# A nanobody against a bacterial aldolase

How does a binder settle on a surface where lysine, arginine and histidine lie among hydrocarbon side chains? Covering hydrocarbon can pay, but taking water away from a charge is costly unless a partner replaces it. That was the problem posed by this site on 2,4-dihydroxyhept-2-ene-1,7-dioic acid aldolase from Paracoccus. All structures and outcomes here were computed rather than measured, with effects on binding predicted by scoring modelled interfaces.

Target sequence: MRMTADFPTARAAALTGTMAKHFGHKIPVTHDDRLAVLTFEMGVARIEAQDASLHLTLEAADTESLERLRAVIESHLMRFAHREEPAPPAWTPPA

Starting nanobody: QVQLVESGGGLVQVGGSLRLSCVVSGSDFSDYDVGWYRQAPGKRREMVADINLLDKAIYAGSVKGRFTISRDNAKKTSYLQMNNVKPEDTGVYYCRLLDVNEYWGQGTQVTVSS

Here is the predicted structure of the unmutated complex.
């Protein structure tokens, strides 16, 4: 099961690093300047820094796990990006 | 070790009100989304309300306008205010925390008498 979203931001690389740093103390994380891969028990989140956005890819075994992963990723991005007053990511339907 | 203790359940008359509490220990409570779920006998556990770490709340359609979820990060506590309760609100109410892991309380029984 997979969901994707684009999240417009002027701080794509900085947010990618912030997400990687926050979760890296809790779960396995691989991270370079443009990509963070966060490995949760419930699934895997990929965060790719684009020029003016993040491209988000979530993968999980089932719909319930995917929705839990989406909730965690979205809530943390919204917290870290709050000064930009962003709209929530527009996720594709689970596929 | 994260621990969640629900309280405030009991018997309430149709149309009445009840406030549930979930006290959390062993965690940085402010980093978690908090949910309240309920389960009637023989039914699946269902989401009732959720409040994220930015204090944004969502509700099941069946409780919208009647129930209010809140959180107090200083007290590491979430509340579920149940107003105008109906017989279909009867069940065991569970608190849930979500960050990298999912944690559940043991539940508190709410029984709505007609």
């Amino acid at each position: 099961m997979r969901m994707t979203a684009d999240f417009p931001t002027a701080r794509a690389a900085a947010l990618t690093g912030t997400m990687a740093k926050h979760f890296g103390h809790k779960i396995p994380v691989t991270h370079d300047d443009r990509l963070a891969v966060l490995t949760f028990e419930m699934g895997v989140a990929r965060i790719e820094a684009q020029d003016a956005s993040l491209h988000l890819t979530l993968e999980a075994a089932d719909t319930e796990s995917l929705e839990r992963l989406r909730a965690v990723i979205e809530s943390h991005l919204m917290r870290f990006a709050h000064r930009e007053e962003p709209a929530p990511p527009a996720w594709t339907p689970p596929a | 070790q994260v621990q969640l203790v629900e309280s405030g359940g009991g018997l309430v008359q149709v149309g009445g009100s009840l406030r549930l509490s979930c006290v959390v220990s062993g965690s940085d409570f402010s980093d978690y989304d908090v949910g309240w779920y309920r389960q009637a006998p023989g039914k699946r556990r269902e989401m009732v309300a959720d409040i994220n770490l930015l204090d944004k709340a969502i509700y099941a359609g069946s409780v919208k306008g009647r129930f209010t979820i809140s959180r107090d990060n200083a007290k590491k506590t979430s509340y579920l205010q149940m107003n105008n309760v109906k017989p279909e609100d009867t069940g065991v109410y569970y608190c849930r925390l979500l960050d990298v892991n999912e944690y559940w309380g043991q539940g508190t029984q709410v029984t709505v008498s007609s």

Numbering ran sequentially along each chain, with no antibody scheme. Each design was made from, and compared with, the best so far, which we call the working design. The starting nanobody could not be placed reliably on the target.

## The CDR loops

The first design, D31G in the nanobody's CDR1, ranked lower than the start. It removed a negative charge and made the backbone more flexible, but neither version had a dependable placement, so contacts could not explain the drop.

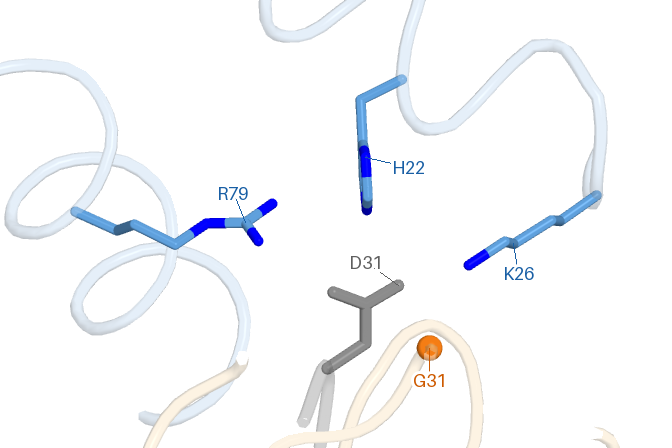
The close-up shows D31G near target H22, K26 and R79, with the old side chain gray, the new one orange and the target's residues blue. Each close-up shows one of several predicted models, with close polar atoms joined by dashes; the text goes by what most predictions agree on, which may be fewer bonds.

Next came D55G in CDR2 with D99G in CDR3, and the pair was predicted to strengthen binding greatly. A credible complex now emerged, in which G55 made no consistent contact and G99 only brushed the target's M42 and V72. Removing a carboxylate from beside those nonpolar residues may have helped, but neither replacement was tried alone. Both entered the working design.

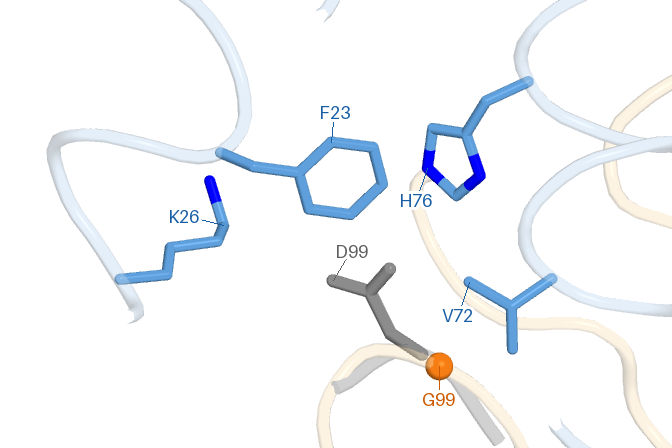
D99G is shown with target F23, K26, V72 and H76.

N101Y, in CDR3, outperformed that design in silico. Asparagine had hardly reached the target's E41, whereas tyrosine lay against it, probably because a broad ring could cover more of the glutamate side chain. Binder V100 lost contact with target I27, but Y101 was carried forward.

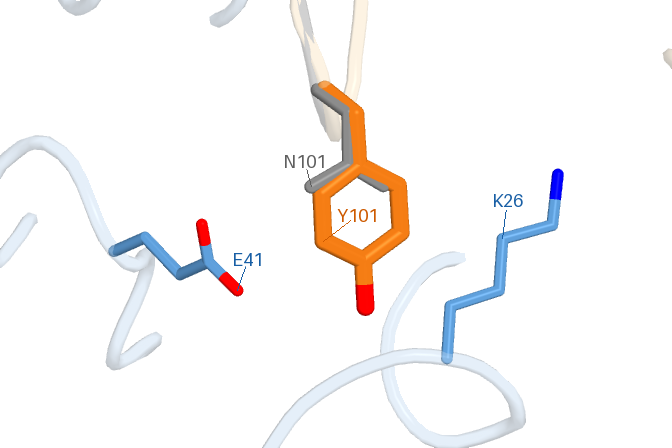
N101Y appears beside target K26 and E41.

## The basic residues and their surroundings

Combining D28E and D31W in CDR1 was computed to be highly unfavorable. In the working design, D28 formed a salt bridge with the target's K26, and D31 paired with both K26 and R79. The variant had no trustworthy placement. One replacement lengthened an acid and the other exchanged an acid for a bulky ring, and their effects could not be separated.

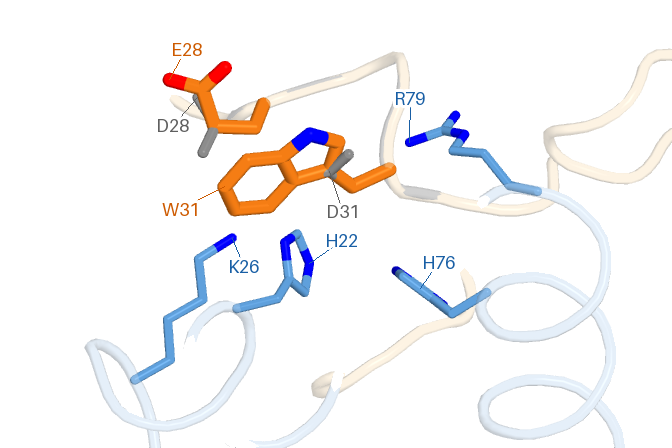
D31W and D28E are laid onto the earlier design's pose, near target H22, K26, H76 and R79.

L98Y, in CDR3, ranked far lower than the working design. Leucine had rested against the target's R68 and V72, and with tyrosine the model no longer settled on a complex. An arginine offers a hydrocarbon stem as well as a charge, and leucine may have fitted that surface in a way the longer, rigid ring could not.

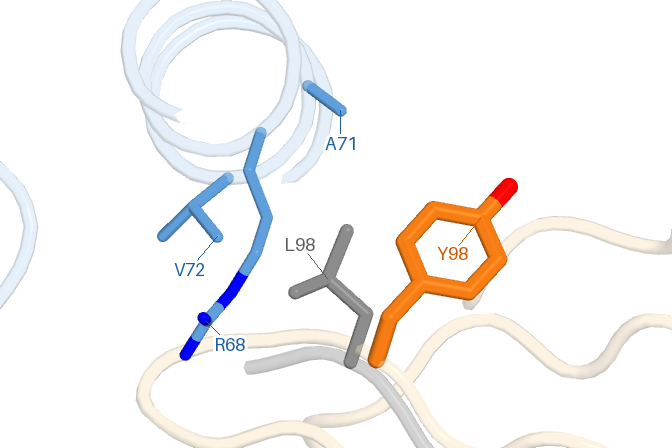
L98Y is shown with target R68, A71 and V72.

With E102W, also in CDR3, binding was predicted to weaken sharply. The glutamate had both lain along the target's R68 and formed a salt bridge with it, while the tryptophan variant could not be positioned reliably. Aromatic rings can stack on arginine, but here charge pairing seemed the better match.

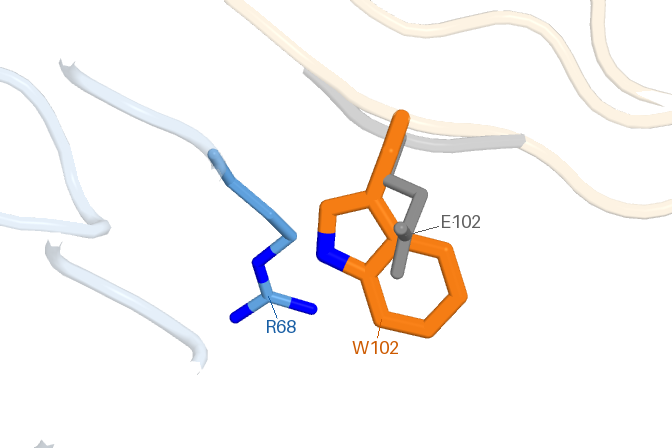
E102W is overlaid on the earlier design's pose beside target R68.

D31Q was greatly inferior by the score. Glutamine could still donate and accept hydrogen bonds, but it lacked the charge that had linked aspartate to the target's K26 and R79, and the placement became uncertain. Polarity alone was apparently not enough.

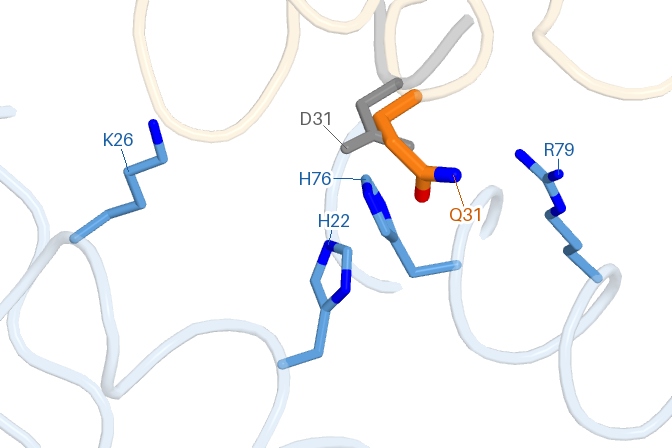
D31Q appears among target H22, K26, H76 and R79.

G99M underperformed badly in silico. Glycine had just grazed the target's M42 and V72, and methionine might have suited such nonpolar neighbors, yet no convincing complex formed. Perhaps there was too little room, or the loop needed glycine's backbone freedom.

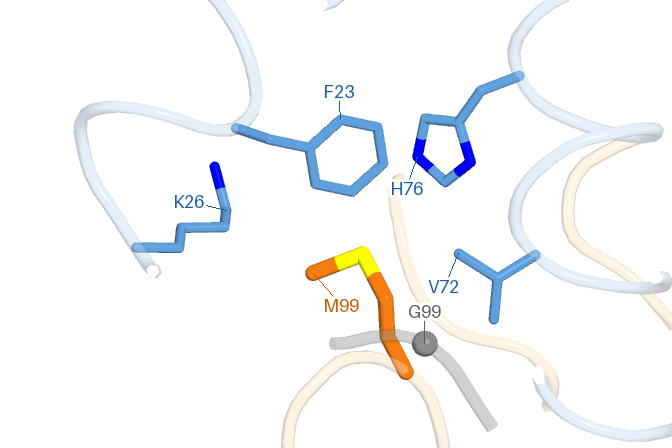
G99M is shown with target F23, K26, V72 and H76.

In CDR2, L53H was computed to be strongly unfavorable. Leucine had nestled against the target's S75, H76 and R79, and with histidine that defined arrangement was lost. Although those neighbors were polar, a flat, polar ring seemed a poor substitute for branched hydrocarbon.

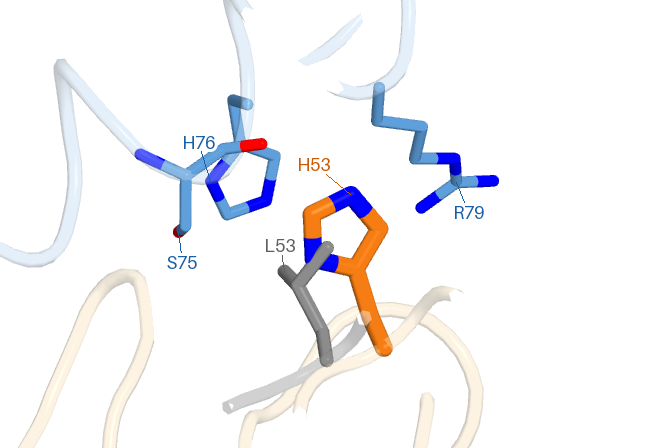
L53H appears beside target S75, H76 and R79.

The modest trim L98V ranked far lower. Valine still met the target's R68 but lost V72, presumably because it was one carbon shorter. Binder E102 also stopped lying along R68, and a new hydrogen bond from binder Y101 to the backbone of target K26 did not make up the difference.

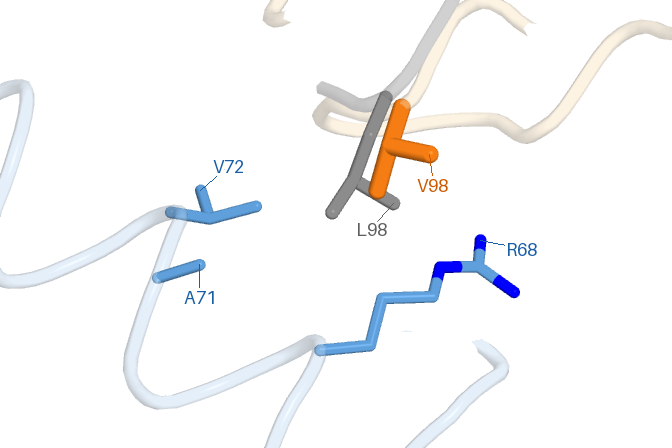
L98V is shown with target R68, A71 and V72.

At the same position, L98E was predicted to weaken binding severely. An acid might have paired with the target's R68, but leucine's contacts with R68 and V72 gave way to an unresolved placement. Charge beside V72 was probably costly, and binder E102 already supplied a partner for the arginine.

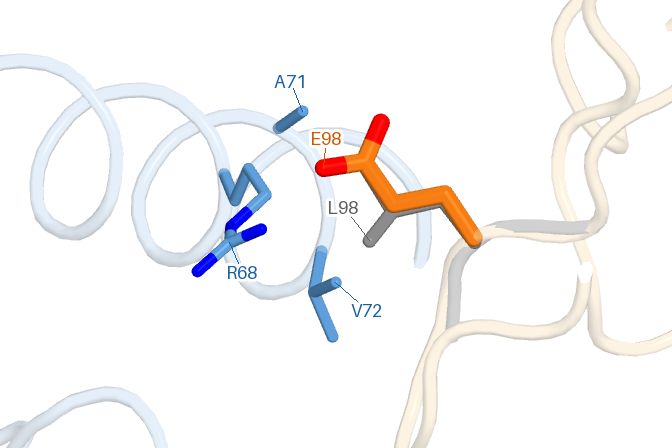
L98E is laid onto the earlier design's pose, near target R68, A71 and V72.

D31M was also far inferior by the score. Methionine could not reproduce aspartate's salt bridges to the target's K26 and R79, and the model found no reliable arrangement. Together with the glutamine result, this suggested that the position needed its negative charge.

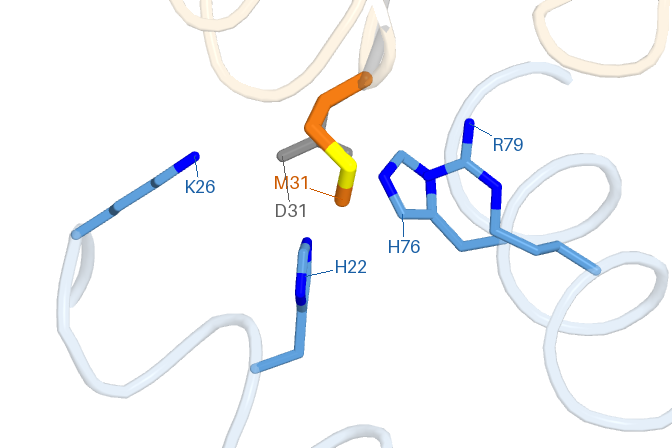
D31M is overlaid on the earlier design's pose among target H22, K26, H76 and R79.

## The helical face around V72 and S75

D33Y, in CDR1, ranked much lower. Aspartate had only skimmed the target's A71 and S75, leaving contact to be gained, but the tyrosine variant had no dependable position. The ring may have been too large for the space above these small residues.

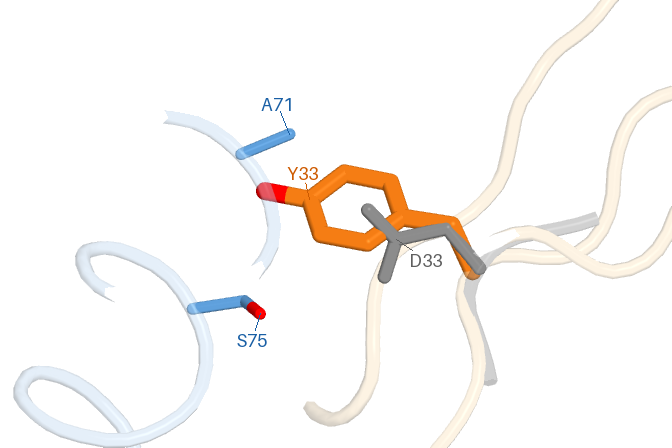
D33Y is shown with target A71 and S75.

D33I was predicted to strengthen binding. Isoleucine sat against the target's A71 and S75, which aspartate had scarcely reached, and binder L53 gained a backbone hydrogen bond to S75. A compact, branched hydrocarbon plausibly filled the gap without tyrosine's bulk or the cost of shielding a charge from water. This became the working design.

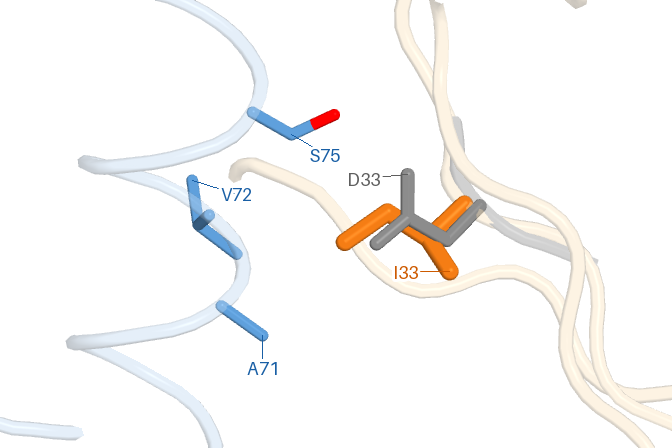
D33I appears beside target A71, V72 and S75.

Tried again with I33 in place, L98V underperformed in silico, though by a smaller margin than before. Valine again kept the target's R68 and lost V72, and this time binder D31 lost its backbone hydrogen bond to target H76. Both backgrounds pointed to the value of leucine's reach.

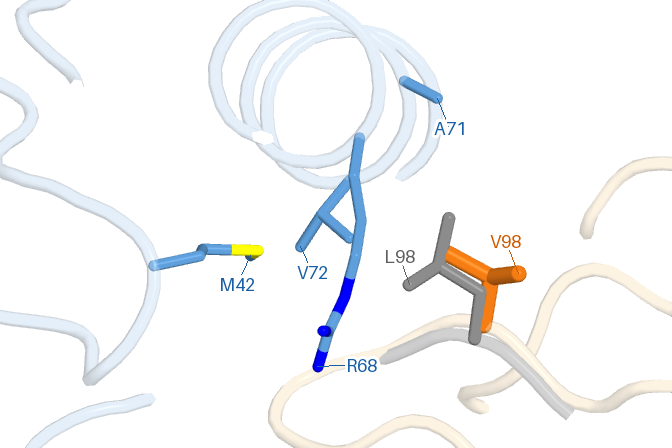
L98V is shown with target M42, R68, A71 and V72.

L53G was computed to be unfavorable. Leucine's contacts with the target's S75, H76 and R79 vanished, along with its backbone hydrogen bond to S75. Binder L54 left target M78, and the backbone hydrogen bonds linking binder S30 to R79 and binder D31 to H76 broke. D31 instead leaned on H76 and made new hydrogen bonds to it and to target H22, apparently too little compensation. Leucine seemed to support its neighbors as well as cover the helix.

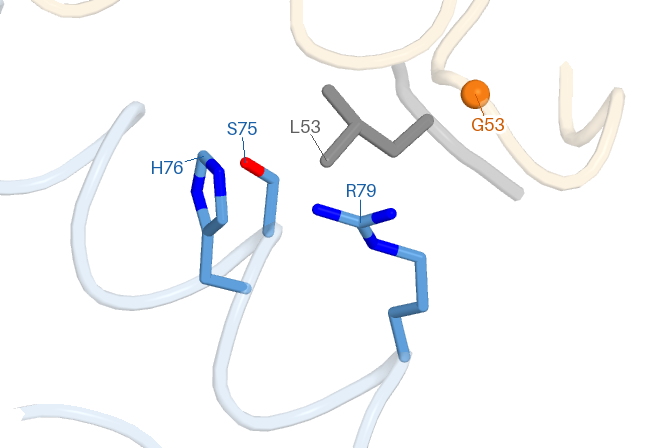
L53G appears beside target S75, H76 and R79.

G99A, adding just a methyl group, ranked lower than the working design. Alanine lightly touched the target's H76 as well as M42 and V72. Binder I33 gained contact with target V72, and binder V100 with target I27 and F40. However, binder D31 lost its salt bridge to K26, and binder Y101 came away from E41. Even this small side chain may have shifted the loops, trading useful interactions for less valuable ones.

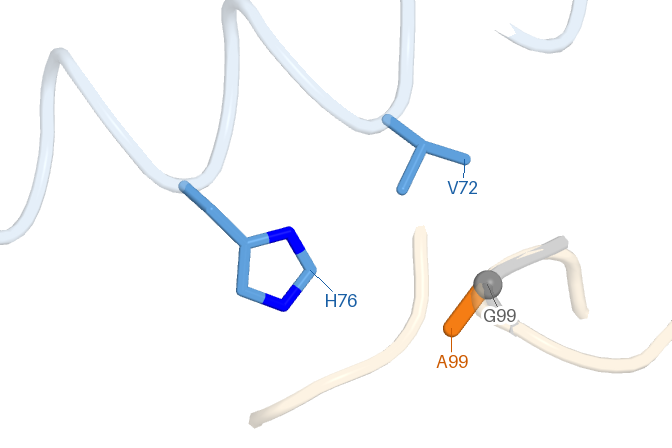
G99A is shown with target V72 and H76.

L53P was predicted to weaken binding greatly. Proline only grazed the target's S75 and R79, losing leucine's contact with H76 and the backbone hydrogen bond to S75. As with glycine, binder L54 left M78, and binder D31 exchanged its backbone hydrogen bond to H76 for other contacts with H76 and H22. Proline probably lacked leucine's reach, and its constrained backbone may have distorted CDR2.

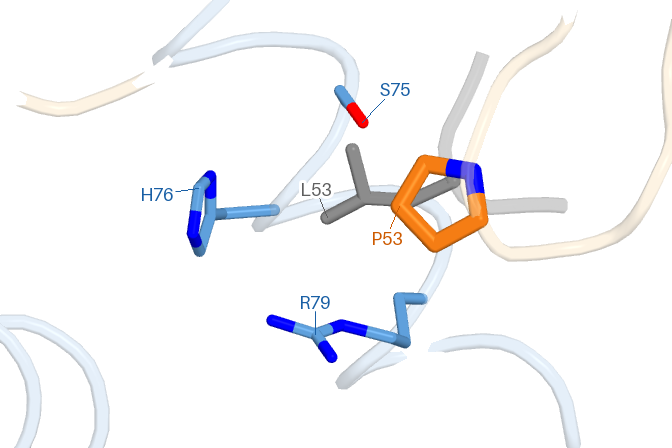
L53P appears beside target S75, H76 and R79.

## The assembled interface

The best design overall carried D33I, D55G, D99G and N101Y. It ranked far higher than the start, and its interface was modelled with confidence.

Final nanobody: QVQLVESGGGLVQVGGSLRLSCVVSGSDFSDYIVGWYRQAPGKRREMVADINLLGKAIYAGSVKGRFTISRDNAKKTSYLQMNNVKPEDTGVYYCRLLGVYEYWGQGTQVTVSS

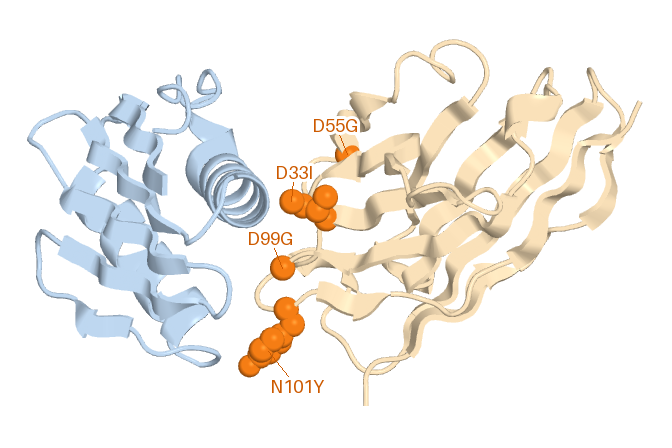
The whole final complex is shown with the target pale blue, the binder pale orange and the side chains that differ from the start as orange spheres.

## What this target wants

The predictions favored acids facing the target's basic residues: binder D31 against K26 and R79, and binder E102 against R68. Backbone hydrogen bonds linked binder S30 to R79, D31 to H76 and L53 to S75.

Along the helical face, they favored medium-sized, branched hydrocarbons, with binder I33 on A71 and S75, L53 on S75, H76 and R79, and L98 spanning R68 and V72. Binder Y101 supplied a favorable ring against target E41. Binder L54 covered target M78 and R79, and V100 met target F23 and K26, although neither was varied. Glycine was preferred at binder position 99, while G55 was never assessed alone.

The changes to avoid, by these predictions, were removing the charge at binder positions 31 or 102, placing tyrosine at 33, adding a side chain at 99, and exchanging the leucines at 53 or 98 for smaller, polar or ring-shaped residues.